# Antibody Fv substitutions against a Marinagarivorans OmpA-OmpF porin

The target is an OOP family OmpA-OmpF porin from Marinagarivorans, possibly just one domain of it.

Target sequence: MNYVSINGERYEKRLLDLATTYTTGRGEGELSKKEVLSLITCAKDGMSVTEPELKTLYFIRQNFNFSRAAIELFDAQMLTL

Starting Fv: VH: EVQLVESGGGLVQPKGSLKLSCAASGFYMGFIAMNWVRQAPGKGLEWVARINGMLMNYVTYYADSVKDRFTISRDDSQSMLYLQMNNLKTEDTAMYYCVRNGFRYWGQGTSVTVSS VL: DIQMTQSPASLSASVGETVTITCRASGNIDGYLAWFQQKQGKSPQLLVYNANTLADGVPSRFSGSGSGTQYSLKINSLQPEDFGSYYCQHSDSLPLTFGGGTKLEIK

Here is the predicted structure of the unmutated complex.
Amino acid sequence: MNYVSINGERYEKRLLDLATTYTTGRGEGELSKKEVLSLITCAKDGMSVTEPELKTLYFIRQNFNFSRAAIELFDAQMLTL
Amino acid sequence: EVQLVESGGGLVQPKGSLKLSCAASGFYMGFIAMNWVRQAPGKGLEWVARINGMLMNYVTYYADSVKDRFTISRDDSQSMLYLQMNNLKTEDTAMYYCVRNGFRYWGQGTSVTVSS
Amino acid sequence: DIQMTQSPASLSASVGETVTITCRASGNIDGYLAWFQQKQGKSPQLLVYNANTLADGVPSRFSGSGSGTQYSLKINSLQPEDFGSYYCQHSDSLPLTFGGGTKLEIK
């Protein structure tokens, strides 16, 4: 299963699974700088970031918790995509 | 802007039941764990219950003090969190807060008084 | 389950002073500790998480420290708006537990 459907929109399941995994368990449930790098690397997968991947990254940015350093890295990386 | 708004509190007799609601807005709730936290008048904070999001199979967790009496649930399509409280006791009297995972966003609370 | 022992239960201090509040966990929580401020009649607000990381918008006069089982919140140069109640919370495992709280009063 490659996608999760929310209100008729499709999102990349593997990116959502990573973000969920990184924000579940011990601690305050936020993405770290290292975890953001892993997430972006997963989206690139040796290729250009696809439109569903990009949409999913924006969704994660809007709906998950990030450390301050992670936000800075994420936003900088998004500008290159 | 993330907002959490609780409702459904009130006065109820011991052994009665009450269902609290929390309306979430400004984010998609479905992947985010949600919590209830309570505070008895003049007392400290007590975590009550947690429900995980969809990708974590909606697993629920409860404080020992409320196990088997309270049920946390969610309706992600309506962005609602619920707390069904059964067999209420006077020690359940508190302000009840809806809290998003990460504990950065809290509602204003809804007051529950359990009294004869 | 991990219990949080917070001290002192109450504290009086003057504007401009430095105060320290402590929490001890009954088992190692590996720095998964948060501090909250609650003003009279309001919801708690996150101040510090992961032991020493300030939440967005929190003044730099607040700082957290500690590791293992012992943690502290320090407030330098107390301001009138700092009075209220403070709570620690661990997030190492479930159940989540809070310390008993510290009521900070301005002399």
């Amino acid at each position: 299963m490659n996608y999760v459907s929310i209100n008729g929109e499709r999102y990349e399941k593997r990116l959502l699974d990573l973000a969920t995994t990184y924000t579940t368990g011990r601690g305050e449930g936020e993405l770290s700088k290292k975890e953001v790098l892993s997430l972006i690397t997963c989206a690139k997968d040796g290729m250009s970031v696809t439109e569903p991947e990009l949409k999913t990254l924006y969704f994660i940015r809007q709906n998950f918790n990030f450390s301050r350093a992670a936000i800075e890295l994420f936003d900088a990386q998004m500008l290159t995509l | 802007e993330v907002q959490l708004v609780e409702s459904g509190g009130g006065l109820v007799q011991p052994k009665g039941s009450l269902k609290l609601s929390c309306a979430a807005s400004g984010f998609y709730m479905g992947f985010i764990a949600m919590n209830w936290v309570r505070q008895a008048p003049g007392k400290g904070l007590e975590w009550v219950a947690r429900i995980n999001g969809m990708l974590m199979n909606y697993v629920t967790y409860y404080a020992d003090s409320v196990k088997d009496r309270f049920t946390i649930s969610r309706d992600d399509s309506q962005s609602m969190l619920y707390l069904q409280m059964n067999n209420l006791k006077t020690e359940d009297t508190a302000m009840y807060y809806c809290v998003r995972n990460g504990f950065r966003y809290w509602g204003q609370g809804t007051s529950v008084t359990v009294s004869s | 389950d991990i219990q949080m022992t917070q001290s002192p239960a109450s504290l009086s201090a003057s504007v401009g002073e430095t105060v320290t509040i402590t929490c001890r966990a009954s088992g190692n929580i590996d720095g998964y500790l948060a501090w909250f401020q609650q003003k009279q009649g309001k919801s708690p607000q996150l101040l510090v998480y992961n032991a020493n990381t300030l939440a967005d918008g929190v003044p730099s006069r607040f700082s957290g420290s500690g590791s293992g089982t012992q943690y502290s919140l320090k407030i330098n140069s107390l301001q009138p708006e700092d009075f209220g109640s403070y709570y620690c919370q661990h997030s190492d495992s479930l159940p989540l537990t809070f310390g008993g709280g510290t009521k900070l009063e301005i002399k």

The site combines strand and helix residues, including Ile6, Leu16 and Phe59, with loops around Glu28 and Asn65. Binder residues are prefixed H: (heavy) or L: (light), target residues have no prefix, and numbering is sequential along each chain. All structures and binding outcomes here are computed, not measured. Each design is compared with the best so far, called the working design.

## H:Arg100Met + L:Asp30Tyr

H:Arg100 hydrogen-bonds to Asn65, and L:Asp30 forms a salt bridge with Arg26. With both replaced, the starting Fv is predicted to remain by far the better binder. No reliable pose emerges. Losing these polar partners may be responsible, but the substitutions cannot be judged separately.

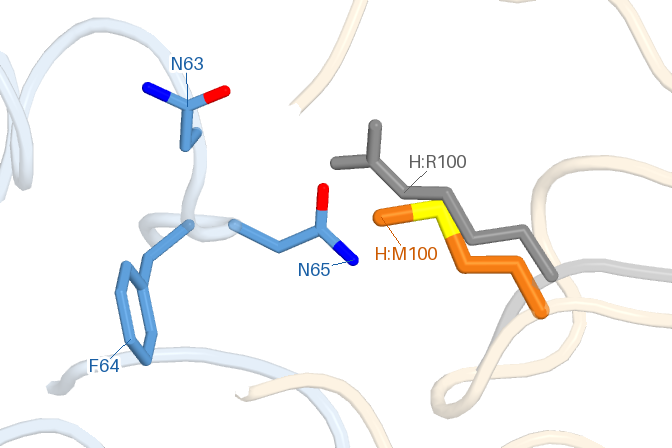
H:Arg100Met near Asn63, Phe64 and Asn65, with the old side chain gray, the new one orange and target residues blue. Each close-up shows one of several predicted models, with close polar atoms joined by dashes; some don't hold up in repeat predictions, and the text doesn't count them.

## H:Asn101Ile

In CDR-H3, H:Asn101 hydrogen-bonds to Asn65 through its backbone. The modelled complex is likely tighter with isoleucine, which is carried forward. The backbone bond survives, and the branched side chain adds packing against Thr24 and Glu28, a plausible source of the gain.

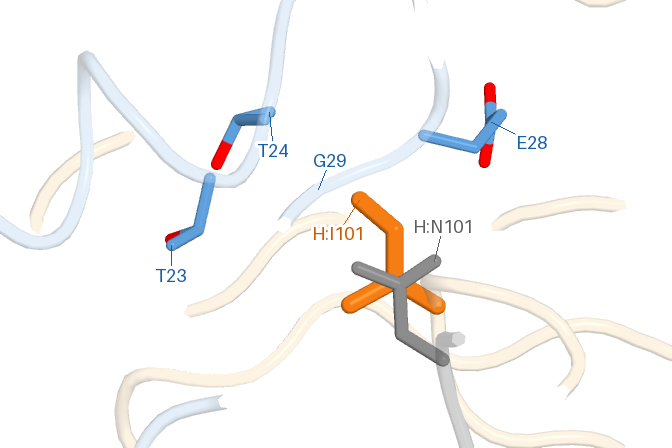
H:Asn101Ile beside Thr23, Thr24, Glu28 and Gly29.

## H:Phe27Gln

H:Phe27 in CDR-H1 only grazes Asn63. With glutamine, the binder is predicted to bind better, and this becomes the working design. H:Gln27 packs against Asn63 and hydrogen-bonds to the Gln62 backbone, so an amide seems to suit this polar edge. Contacts around Glu28 also shift, and its salt bridge with H:Arg50 disappears.

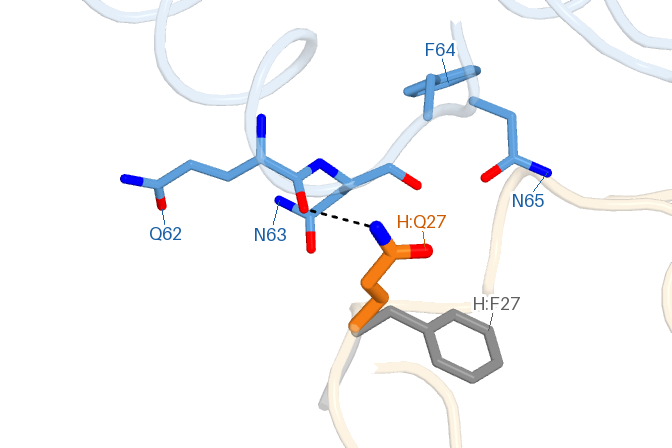
H:Phe27Gln beside Gln62, Asn63, Phe64 and Asn65.

## H:Ala33Val

H:Ala33 hardly reaches Thr24. Valine probably leaves the binder holding the target more tightly in the model, and it is kept. Its extra methyl groups appear to fill a small gap, packing on Thr24 while H:Ile101 gives up that contact.

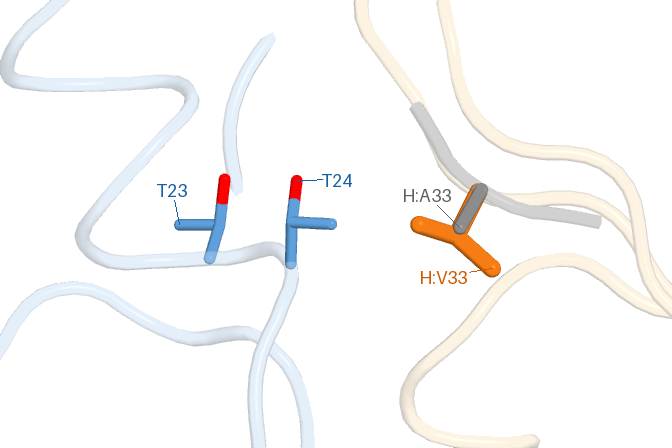
H:Ala33Val beside Thr23 and Thr24.

## H:Leu55Tyr + H:Ile101Asn

H:Leu55 in CDR-H2 rests on Leu16, Asp17 and Thr20, while H:Ile101 now lies against Gly29. If both substitutions go ahead, the working design is expected to be much the stronger binder, so it stays. The variant has no dependable pose. Tyrosine may crowd the helix, and asparagine undoes an earlier gain, but neither effect is isolated.

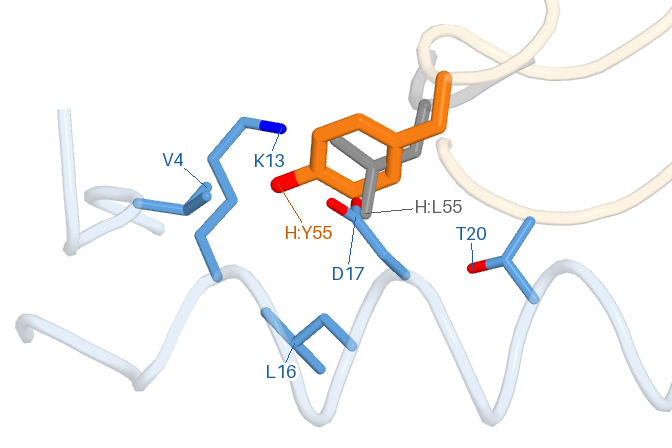
H:Leu55Tyr near Val4, Lys13, Leu16, Asp17 and Thr20.

## H:Asn52Ser

H:Asn52 just brushes Thr24. The complex with serine is predicted to be far looser, and asparagine stays. Serine makes no stable target contact. So small a contact change does not explain the drop; asparagine may help shape CDR-H2.

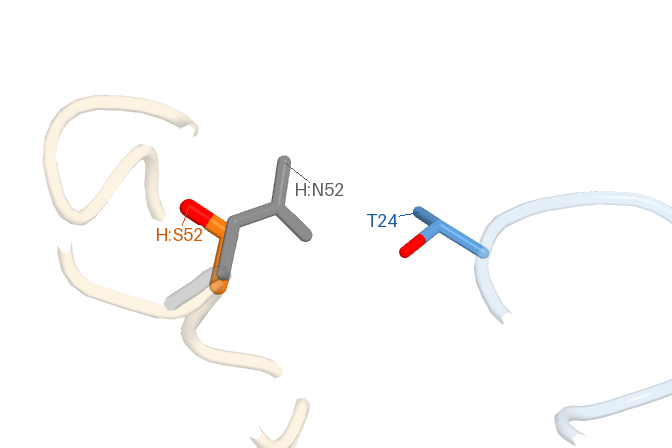
H:Asn52Ser near Thr24.

## L:Tyr49His

Framework residue L:Tyr49 packs on Glu28 and Glu30 and hydrogen-bonds to Glu30. With histidine, predicted binding is about the same, and tyrosine is retained. Histidine leaves Glu30 but packs on and hydrogen-bonds to Glu28, which also gains a backbone bond from L:Asn50. One glutamate partner apparently compensates for the other.

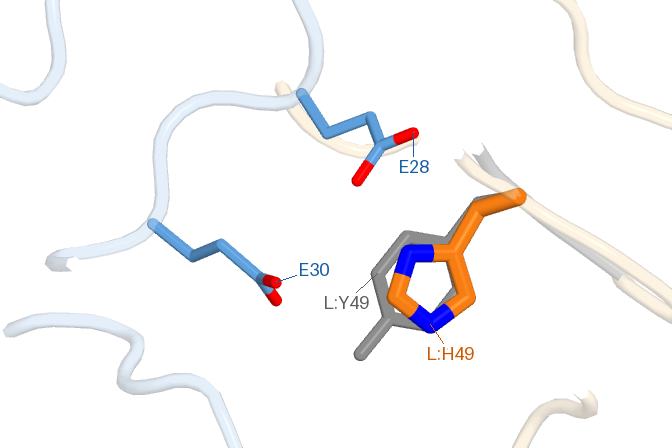
L:Tyr49His beside Glu28 and Glu30.

## H:Phe103Asn + L:Ser91Gln

H:Phe103 has no lasting target contact. L:Ser91 packs on Gly27, pairs with it backbone to backbone, and hydrogen-bonds to Glu28. Together the substitutions probably tighten binding in the model, and both join the working design.

L:Gln91 keeps serine's contacts and adds packing on Glu28, while H:Asn103 only skims Asn65. Glu28 also gains contacts with H:Gly102 and L:Leu46, although the H:Arg104 salt bridge to Glu30 and an L:Asp92 backbone bond to Arg26 are lost. A closer fit around Glu28 may explain the gain, which belongs to the pair.

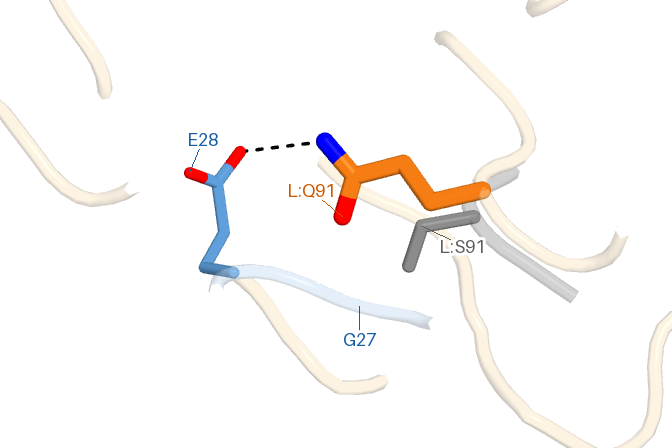
L:Ser91Gln beside Gly27 and Glu28.

## H:Arg100His

H:Arg100 now hydrogen-bonds to both Asn65 and the Asn63 backbone. With histidine, the working design is expected to remain the better binder, so arginine stays. Histidine scarcely meets Asn65, and neighboring H:Ile101 and H:Gly102 lose contacts with Glu28. The shorter side chain probably cannot reach arginine's partners.

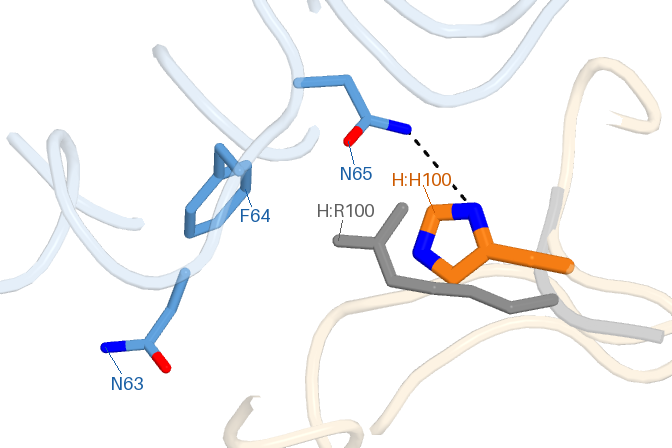
H:Arg100His near Asn63, Phe64 and Asn65.

## H:Tyr28Phe

H:Tyr28 packs on Ile6 and Phe59, and its backbone bonds to Asn63. The complex with phenylalanine is likely looser by prediction, and the substitution is dropped. Those contacts all persist, though H:Ile101 leaves Gly29. The contacts do not show why the hydroxyl matters.

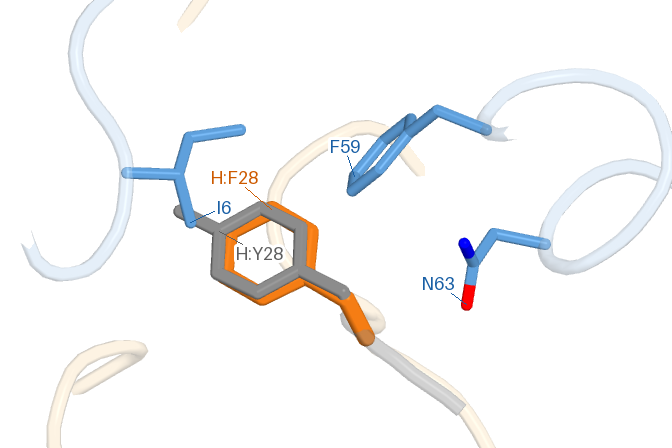
H:Tyr28Phe beside Ile6, Phe59 and Asn63.

## L:Tyr49Phe

L:Tyr49 still lies across Glu28 and Glu30, hydrogen-bonding to the latter. With phenylalanine, the binder is predicted to bind far worse, so tyrosine remains. The ring packs as before, but the hydrogen bond goes, as does a salt bridge between L:Asp56 and Arg68. Taken with the histidine design, this suggests the position needs a ring that can hydrogen-bond to a glutamate.

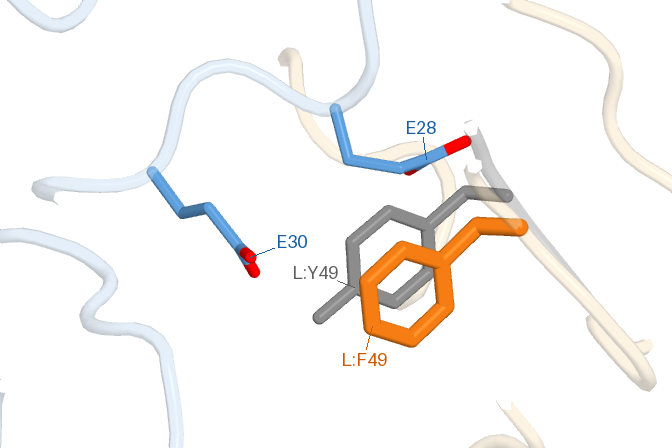
L:Tyr49Phe beside Glu28 and Glu30.

## H:Phe31Leu + H:Ile32Trp

H:Phe31 sits among Val4, Ile6, Leu16, Phe59 and Phe64, and H:Ile32 packs on Phe64. The pair probably leaves the modelled binder holding far less tightly, and neither is kept. Leucine misses Val4 and Leu16, tryptophan trades Phe64 for a glancing touch on Asn63, and H:Tyr28 loses Phe59 and Asn63. Either an underfilled patch or tryptophan's bulk could be responsible.

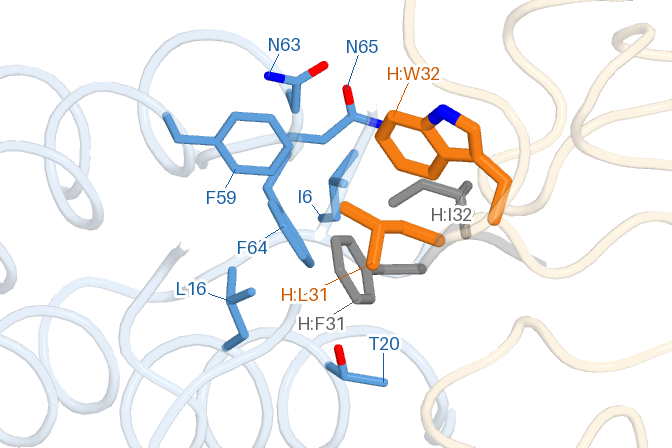
H:Phe31Leu + H:Ile32Trp among Ile6, Leu16, Thr20, Phe59, Asn63, Phe64 and Asn65.

## H:Phe31Gln

Here H:Phe31, in that same hydrophobic cluster, changes alone. The working design is expected to bind far better than this variant and is retained. Glutamine contacts Phe59, Asn63 and Phe64 but abandons Val4, Ile6 and Leu16, and H:Tyr28 loses its packing too. A polar amide seems a poor replacement for a broad nonpolar ring here.

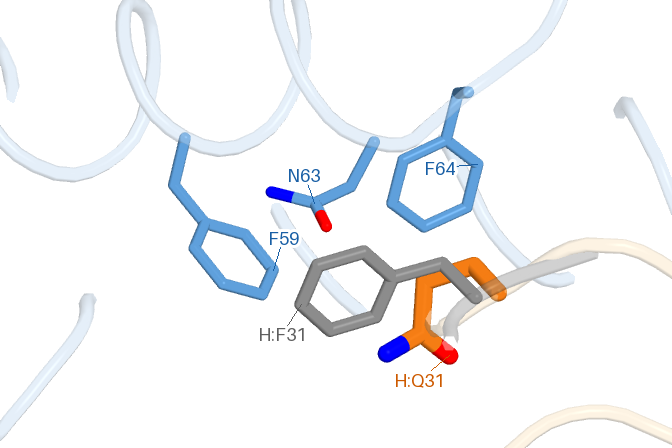
H:Phe31Gln near Phe59, Asn63 and Phe64, with the old binder superimposed on the new pose.

## H:Met54Phe

H:Met54 makes only marginal contact with Val4. The predicted complex is looser with phenylalanine, so methionine stays. The ring likewise barely reaches Val4, and the contacts leave the loss unexplained.

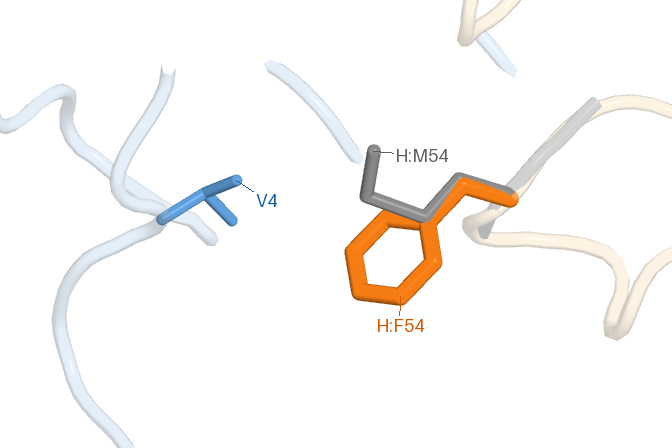
H:Met54Phe near Val4.

## H:Leu55Ala + L:Asp92Glu

H:Leu55 covers Leu16, Asp17 and Thr20, and L:Asp92 forms a salt bridge with Arg26. With both substitutions, the binder is predicted to bind worse, and neither is adopted. Glutamate preserves the bridge and adds packing on Arg26, but alanine loses Leu16 and H:Phe31 loses Val4. Reduced hydrophobic packing is a plausible cause, though neither change is tested alone.

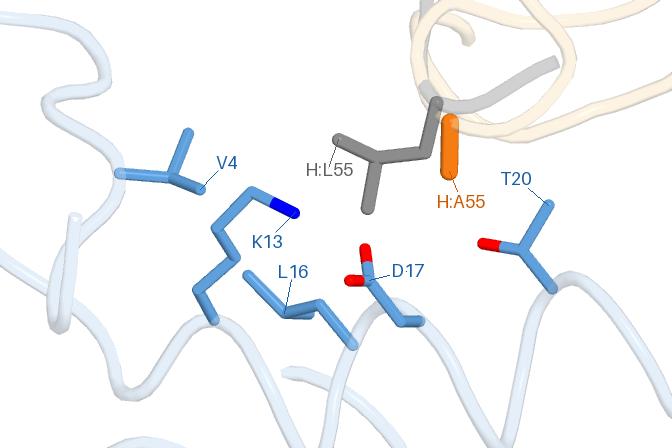
H:Leu55Ala near Val4, Lys13, Leu16, Asp17 and Thr20.

## The final design

The best design overall carries H:Phe27Gln + H:Ala33Val + H:Asn101Ile + H:Phe103Asn + L:Ser91Gln. It is predicted to bind far better than the starting Fv, with a confidently modelled interface.

Final Fv: VH: EVQLVESGGGLVQPKGSLKLSCAASGQYMGFIVMNWVRQAPGKGLEWVARINGMLMNYVTYYADSVKDRFTISRDDSQSMLYLQMNNLKTEDTAMYYCVRIGNRYWGQGTSVTVSS VL: DIQMTQSPASLSASVGETVTITCRASGNIDGYLAWFQQKQGKSPQLLVYNANTLADGVPSRFSGSGSGTQYSLKINSLQPEDFGSYYCQHQDSLPLTFGGGTKLEIK

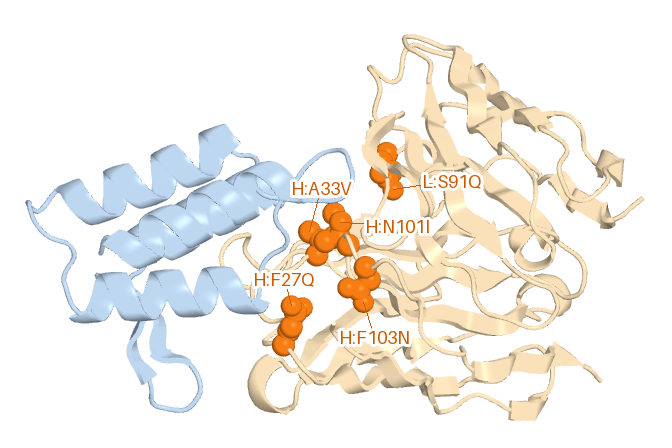
The final complex, with the target pale blue, the binder pale orange and side chains that differ from the start as orange spheres.

## What this target wants from a binder

On the hydrophobic patch around Ile6, Leu16, Phe59 and Phe64, the predictions favor phenylalanine at H:31 and tyrosine at H:28. H:Ile32 and H:Leu55 flank them, though both are varied only in pairs. Near Thr24 and Gly29, modest branched side chains fare well: H:Val33 and H:Ile101.

The polar surfaces favor hydrogen-bond donors with enough reach: H:Gln27 at Gln62, H:Arg100 at Asn63 and Asn65, and tyrosine or histidine at L:49 beside Glu28 and Glu30. L:Gln91, favored together with H:Asn103, holds Gly27 and Glu28, while L:Asp30 and L:Asp92 pair with Arg26.

The predictions argue against glutamine at H:31, histidine at H:100, and phenylalanine at H:28 or L:49. They also favor keeping H:Asn52 and H:Met54, despite how little either touches the target.